Client: The target is a YaeQ family protein from Bdellovibrio: MDSLKQKNRYRDNLFSLSLGKTPMLRPMAQPSKLYRFRIDLSDIDRGIYEQLDFRLAMHPSESMPYMLTRALAYACNYSQDLQFSAQGLGDPESAALSHSDATSGRTLLWIEIGNPSPKKLHKASKASQAVKIYTYKDASQILRDCEKENVHQPEKIEIYQLDDKFLTTLGEESSREFRFSLMVQEGSLTITRGEEILNSEFTRFYLKDPA

The starting minibinder is: MTEDELLDKHNEAYDLFMEMPKDPEAQKKQIKKFLKVMREVVEGFAKAKNLSPQESYAIKEDGLYDLAKVAILAKNEPELQDEALELFEMVEKQ

Predicted complex (target, then binder):
Amino acid sequence: MDSLKQKNRYRDNLFSLSLGKTPMLRPMAQPSKLYRFRIDLSDIDRGIYEQLDFRLAMHPSESMPYMLTRALAYACNYSQDLQFSAQGLGDPESAALSHSDATSGRTLLWIEIGNPSPKKLHKASKASQAVKIYTYKDASQILRDCEKENVHQPEKIEIYQLDDKFLTTLGEESSREFRFSLMVQEGSLTITRGEEILNSEFTRFYLKDPA
Amino acid sequence: MTEDELLDKHNEAYDLFMEMPKDPEAQKKQIKKFLKVMREVVEGFAKAKNLSPQESYAIKEDGLYDLAKVAILAKNEPELQDEALELFEMVEKQ
Repeated sequence: MDSLKQKNRYRDNLFSLSLGKTPMLRPMAQPSKLYRFRIDLSDIDRGIYEQLDFRLAMHPSESMPYMLTRALAYACNYSQDLQFSAQGLGDPESAALSHSDATSGRTLLWIEIGNPSPKKLHKASKASQAVKIYTYKDASQILRDCEKENVHQPEKIEIYQLDDKFLTTLGEESSREFRFSLMVQEGSLTITRGEEILNSEFTRFYLKDPA
Repeated sequence: MTEDELLDKHNEAYDLFMEMPKDPEAQKKQIKKFLKVMREVVEGFAKAKNLSPQESYAIKEDGLYDLAKVAILAKNEPELQDEALELFEMVEKQ
């Protein structure tokens, strides 16, 4: 019944946004471009051999290294139930990727990208059976930030640092599609695309060394 | 329309929006073109069954943002503004 009145409210709100005089009634995200990933996965450590085909929305505040890192984290932890956060960086409280148990609803795996805060890691660890961090930044900074913080079960939080040059080279694609083969073996990533071969160590350590 | 075609149309709408010209006559033509593509996106989104949560969120949030901005740009073109607001309402209900 009130669709004409609702249209007028939207026009008024839109007009206010353009003039910058009135606070927005609610935040609106800037647009995101979709990137397609076609990955022939050979995860030798887990015995998983899959052709992955998915899209990621690159949030306006997201960097190329961040997007590539979450795409690689997805592949390295691939299962049919692993999910990307729908809002990505638009929802800083949720996991970047997660896998939940369908029966209990408990989070089995919580994946963070970049260098999350100690408070977020504490919440993630309390809420989840397993927590992994994939970072393209200085992983040692995560350790320093957590030195005087009470993060829950820090000895079970895995940190994986990706090589910056590897990600920079991978991100030199000028298209909206990344197509490559990925081999995962014993802490190494090997990407093949055309005649190009990219290699990186995939160093793992823990937030706190297990004794 | 397949869901791959829908997602390609989303990127087409993105490009039309992000490359909106400043010349008034060129802008009017591009708004018409954007709204045509965006209608396909909004209608395809309503029928889509297998979009991922991230794909669905991107189409919805980009739709709301871009259509709102286009409605503002079209303030002196009542028919274009009304179409942008119609599509905005359709996206919001998804």

Consultant: Every structure and outcome here is a computed prediction, with no laboratory measurement behind it.

Client: What does L85F do in the first round?

Consultant: It is predicted to be neutral. In binder helix 4, Leu85 rests against the target's Arg11, and the larger phenylalanine also reaches Leu14. Binder Asp62 meanwhile stops packing against target Ser32. The starting design remains the current lead.

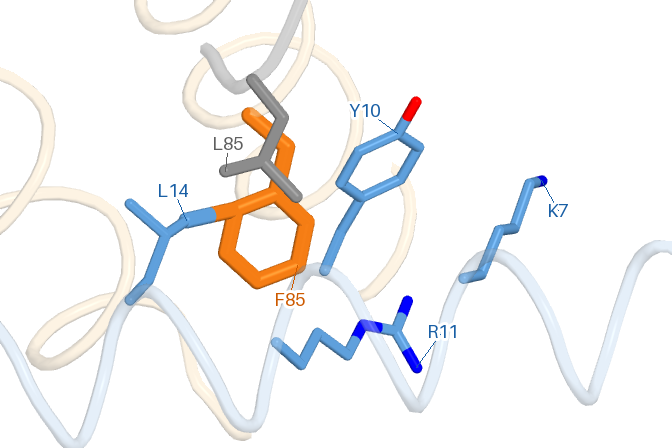
L85F near target Tyr10, Arg11 and Leu14, with the old side chain gray, the new one orange and target residues blue. Only one of the repeated predictions is pictured each time, with dashes for its possible hydrogen bonds; the description keeps to bonds found in a majority of the models.

Client: And E12Q, in helix 1?

Consultant: Also neutral in the prediction, so it is not kept. Neither glutamate nor glutamine makes lasting contact with the target here, which probably explains why the charge matters little.

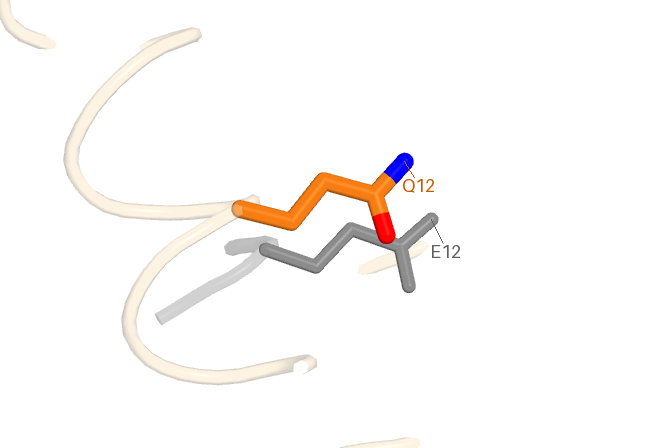
E12Q, with no target residue near enough to draw.

Client: What about N11E+Y57V+F88Y?

Consultant: That combination is predicted to be deleterious, and no reliable binding arrangement emerges. In the current lead, Asn11 hydrogen-bonds to the backbone of target Leu34, Tyr57 lies against target Ala86 and Gln87, and Phe88 has no consistent partner. Disturbing the first two may matter, but no single mutation can be blamed.

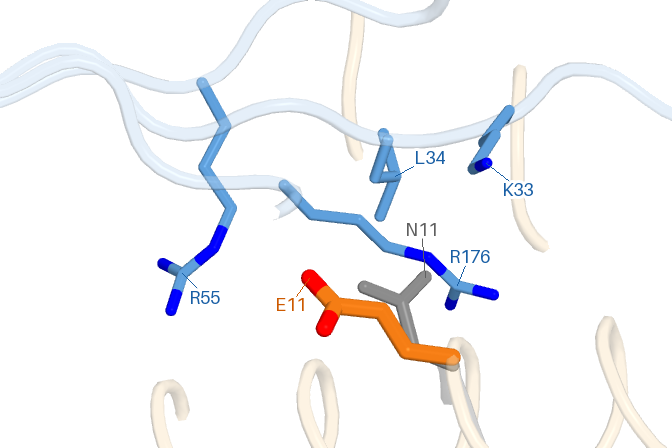
N11E near target Lys33, Leu34, Arg55 and Arg176.

Client: How does L7I fare?

Consultant: The predicted effect is deleterious, again without a dependable placement. Leu7, in helix 1, nestles against Leu34 and Arg55 on the target's strands. Isoleucine is equally hydrophobic but branches nearer the backbone, so shape may be the problem.

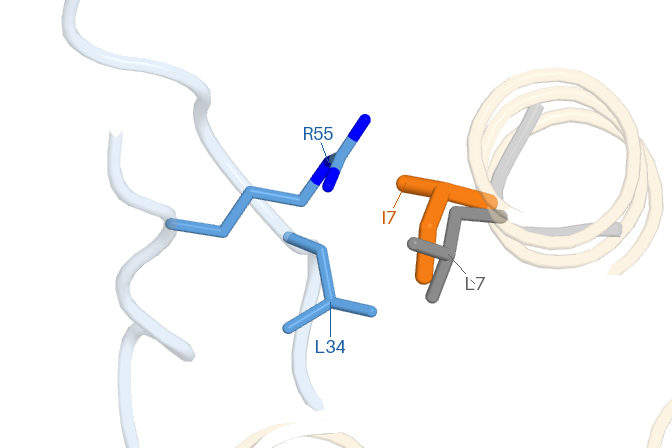
L7I beside target Leu34 and Arg55.

Client: And Y57F alone?

Consultant: A neutral result is predicted, leaving the current lead in place. This helix 3 ring still touches the target's loop at Gln87, though no longer at Ala86. The tyrosine hydroxyl appears dispensable.

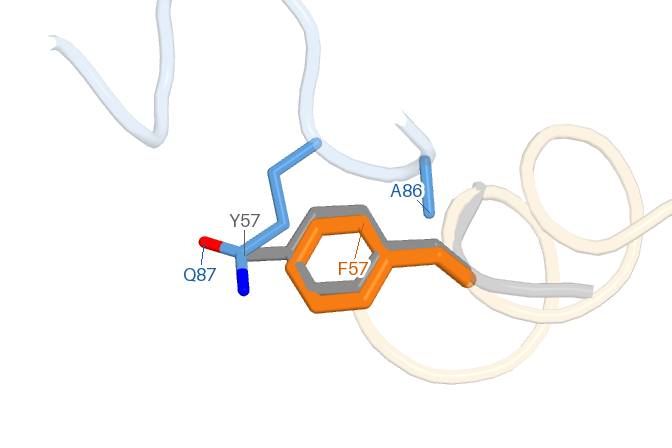
Y57F beside target Ala86 and Gln87.

Client: What happens with D66E+D82G+E92K?

Consultant: It is predicted to be strongly deleterious, and the binder's position becomes uncertain. Beforehand, Asp66 touches target Pro31, Asp82 forms a salt bridge with target Arg11, and Glu92 has no regular contact. Glycine cannot make that bridge and tends to weaken helices, a plausible but unisolated cause.

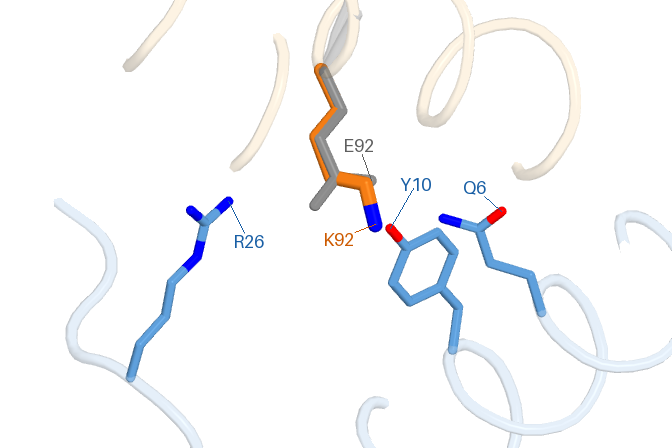
E92K, with the variant overlaid on the earlier design's pose, near target Gln6, Tyr10 and Arg26.

Client: What about D4E?

Consultant: The prediction is deleterious. Asp4, early in helix 1, forms salt bridges with the target's Arg36 and Arg55, whereas glutamate keeps only Arg36. The charge is unchanged, so the shorter side chain seems better placed to engage both.

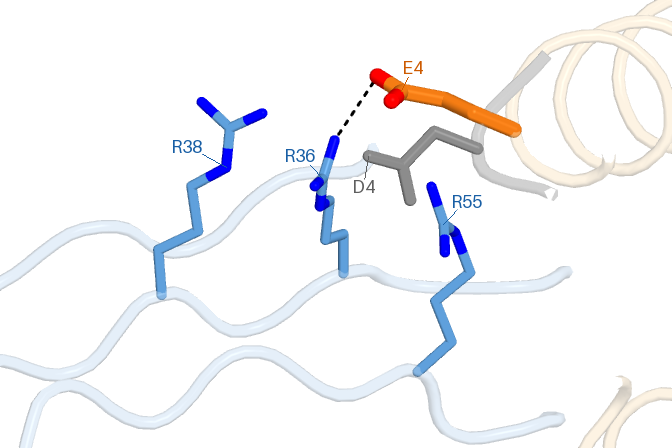
D4E near target Arg36, Arg38 and Arg55.

Client: And N11D?

Consultant: This mutation is predicted to be beneficial, and the variant becomes the current lead. Asn11 gives up its packing and hydrogen bond with target Leu34, while Asp11 turns to target Arg176, making a salt bridge and a hydrogen bond involving backbone. Binder Leu7 also leaves Leu34, and binder Lys69 meets target Met28. Pairing a short acid with the arginine plausibly outweighs the losses.

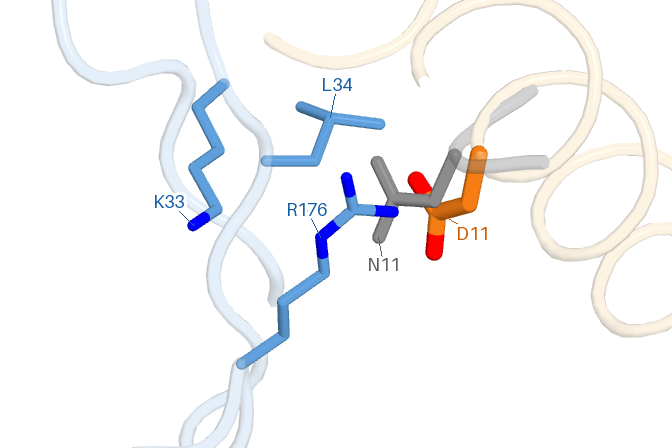
N11D near target Lys33, Leu34 and Arg176.

Client: Building on that, what does D15E+Q54N+D66I do?

Consultant: Strongly deleterious, by prediction. Glu15 preserves Asp15's salt bridge to target Arg176, and Ile66 sits against target Pro31, which Asp66 now only grazes. Asn54 retains Gln54's hydrogen bonds to the target backbone at Ala57, Ser85 and Ala86, but loses the bond to Arg70 and the packing against Leu56 and Phe84. Binder Asp11 also loses some contact with Arg176. Shortening residue 54 is a suspect, though the mutations cannot be separated.

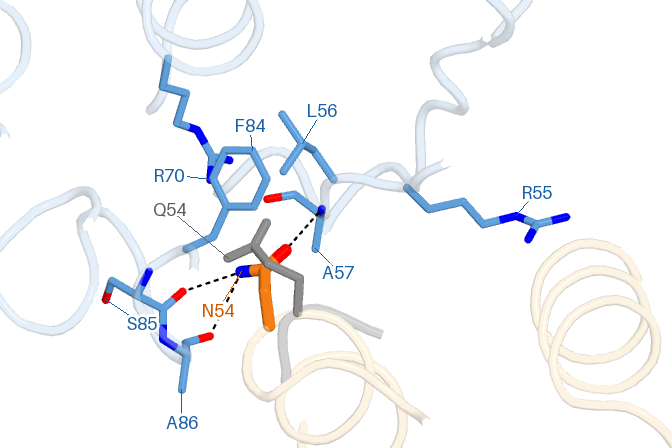
Q54N near target Leu56, Ala57, Arg70, Phe84, Ser85 and Ala86.

Client: How about D66F+A68M+K69Q, all in helix 3?

Consultant: Together they are predicted to be beneficial, and all are carried forward. The binder shifts on the target. Phe66 settles against target Pro31, while binder Phe17 leaves it. Ala68 only brushes target Leu14, whereas Met68 reaches target Met28, a contact that position 69 surrenders on becoming glutamine. Hydrophobic side chains likely suit this nonpolar stretch of loop, but the credit belongs to the set.

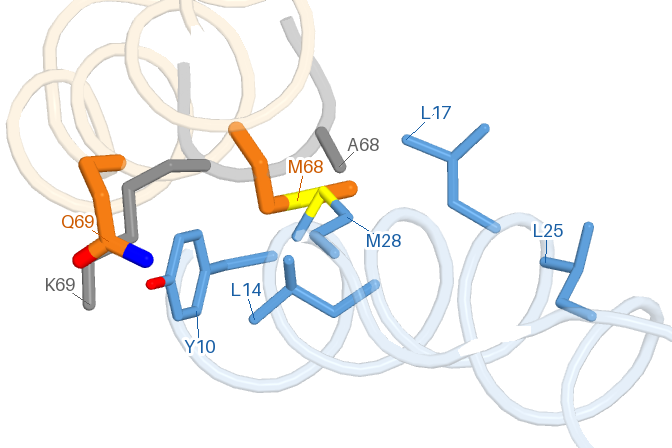
A68M and K69Q near target Leu14, Leu17 and Met28.

Client: What comes of Y14V+K75R+D82L?

Consultant: The predicted outcome is strongly deleterious, with no trustworthy pose. In the current lead, Tyr14 of helix 1 lies across target Pro31 and Lys33, Lys75 sits in a loop without a steady partner, and Asp82 just brushes target Arg9. Valine may be too small to replace the ring, though that change is not tested alone.

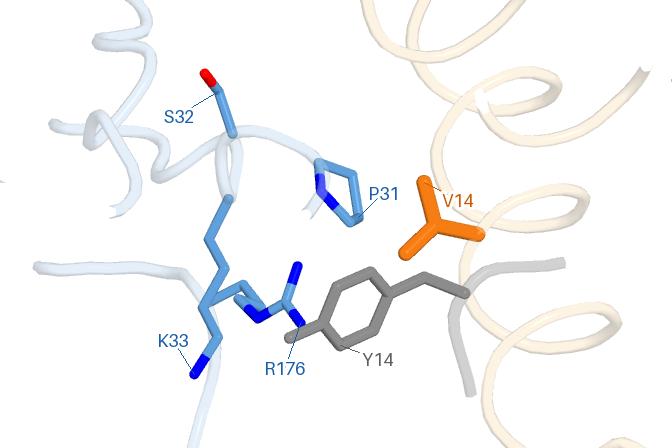
Y14V near target Pro31, Ser32, Lys33 and Arg176.

Client: And D62N, in helix 3?

Consultant: It is predicted to be beneficial and joins the current lead. Like aspartate, Asn62 touches target Pro31 and hydrogen-bonds to the backbone of Ser32. Elsewhere, binder Ala58 gains contact with target Leu34, and Met68 with target Leu14. The local contacts do not explain the gain, although an uncharged amide may be easier to bury against this loop.

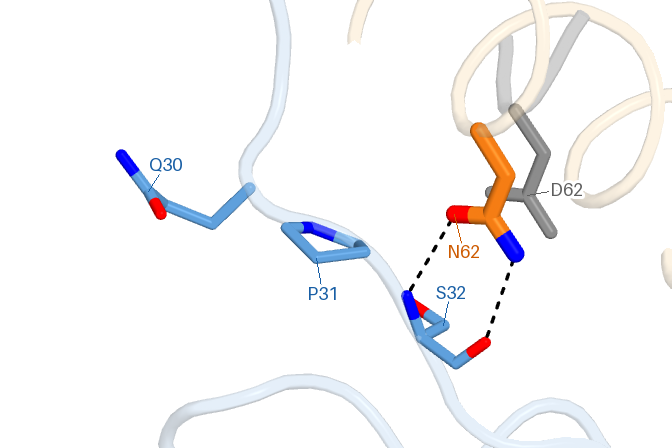
D62N beside target Gln30, Pro31 and Ser32.

Client: What about D11N+D15E+E89F?

Consultant: Expect a strongly deleterious effect. Asp11 packs against target Arg176, but Asn11 only skims it and Leu34. Glu15 keeps the salt bridge to Arg176. In helix 4, Glu89 hydrogen-bonds to target Gln6 and leans on Tyr10, and phenylalanine does neither. Reversing the earlier gain at position 11 may contribute, but either other mutation could too.

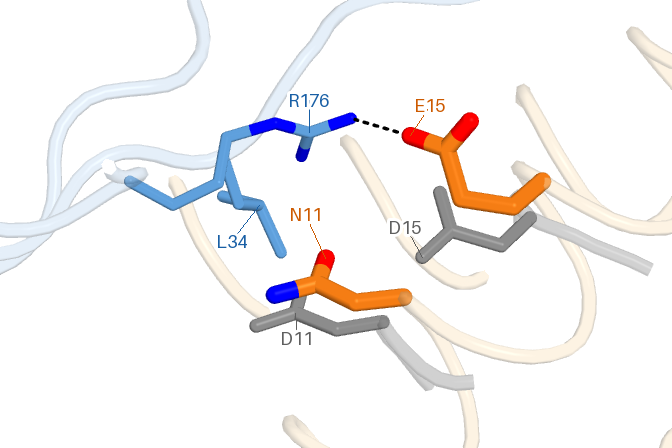
D11N and D15E near target Leu34 and Arg176.

Client: How does D4P do?

Consultant: It is predicted to be deleterious. Proline has no charge to offer target Arg36 and Arg55, so both salt bridges disappear and no stable contact replaces them.

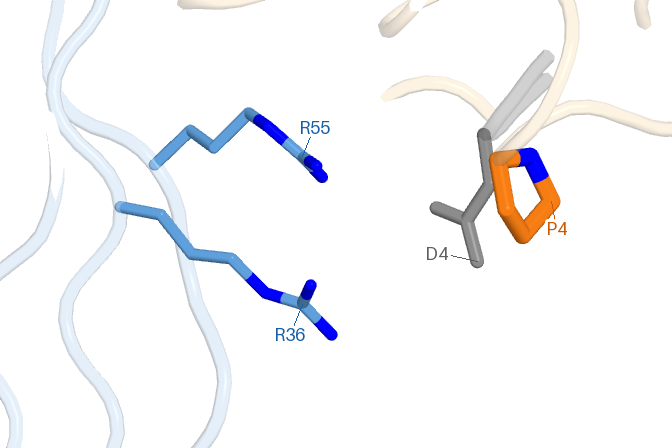
D4P near target Arg36 and Arg55.

Client: And D4W?

Consultant: Deleterious as well, in the prediction. Tryptophan lies against target Arg36 but cannot replace the salt bridges, and binder Glu55 loses its own bridge to target Arg55. Every replacement tried at position 4 gives up the paired arginine interaction, which likely explains the shared result.

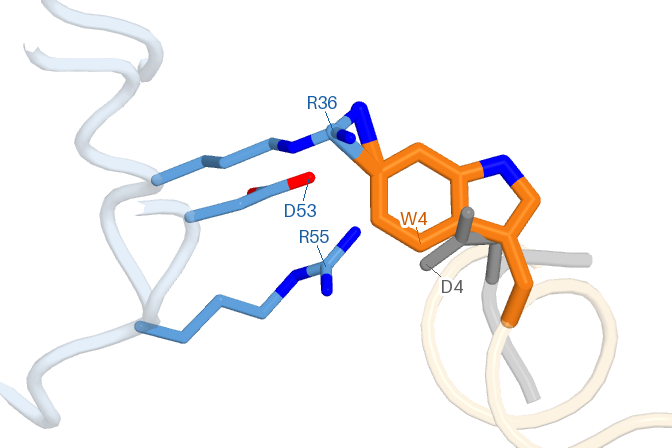
D4W near target Arg36, Asp53 and Arg55.

Client: What does N62W do?

Consultant: This mutation is predicted to be strongly deleterious. Trp62 keeps the hydrogen bond to target Ser32 and spreads from Pro31 to Leu34. However, binder His10, Asp11 and Met18 lose their packing against target Leu34, Arg176 and Pro31, respectively. The bulky ring may crowd helix 1 out of position.

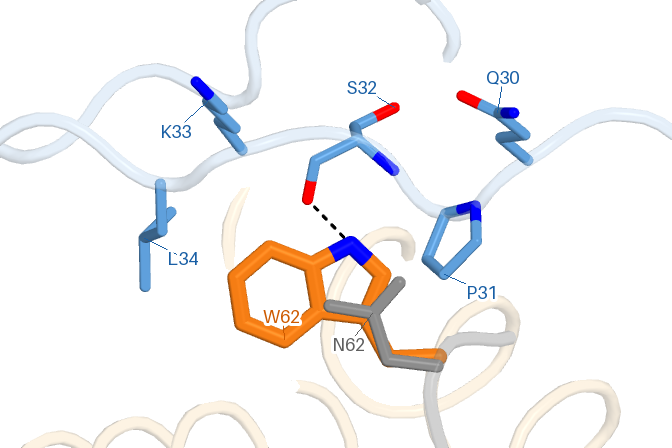
N62W beside target Gln30, Pro31, Ser32, Lys33 and Leu34.

Client: Which design comes out best overall?

Consultant: The one carrying N11D+D62N+D66F+A68M+K69Q. It is predicted to be far better than the start, with a confidently modelled interface.

Its sequence is: MTEDELLDKHDEAYDLFMEMPKDPEAQKKQIKKFLKVMREVVEGFAKAKNLSPQESYAIKENGLYFLMQVAILAKNEPELQDEALELFEMVEKQ

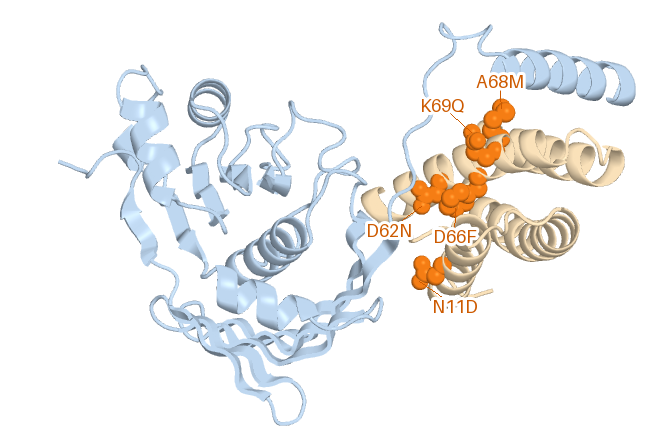
The final complex, with the target pale blue, the binder pale orange and side chains differing from the start as orange spheres.

Client: So what does this target want from a binder?

Consultant: The predictions favor aspartates in helix 1: Asp4 for the target's Arg36 and Arg55, and Asp11, alongside Asp15, for Arg176. Position 7 prefers leucine to isoleucine. At target Pro31 and Ser32, they favor a compact, uncharged Asn62, with Met18, Tyr65 and Phe66 packing around the proline.

Other preferences are less certain because they rest on modelled contacts and combined mutations. Gln54 reaches target Arg70 and nearby backbone, Tyr14 covers target Lys33, and hydrophobic Met68 meets target Leu14, Leu17 and Met28. In helix 4, acidic Asp82 and Glu89 engage target Arg11 and Gln6. Positions 57 and 85 tolerated phenylalanine in the starting design.

The predictions argue against lengthening or neutralizing Asp4, and against putting a bulky ring at position 62, even though it touches more of the target.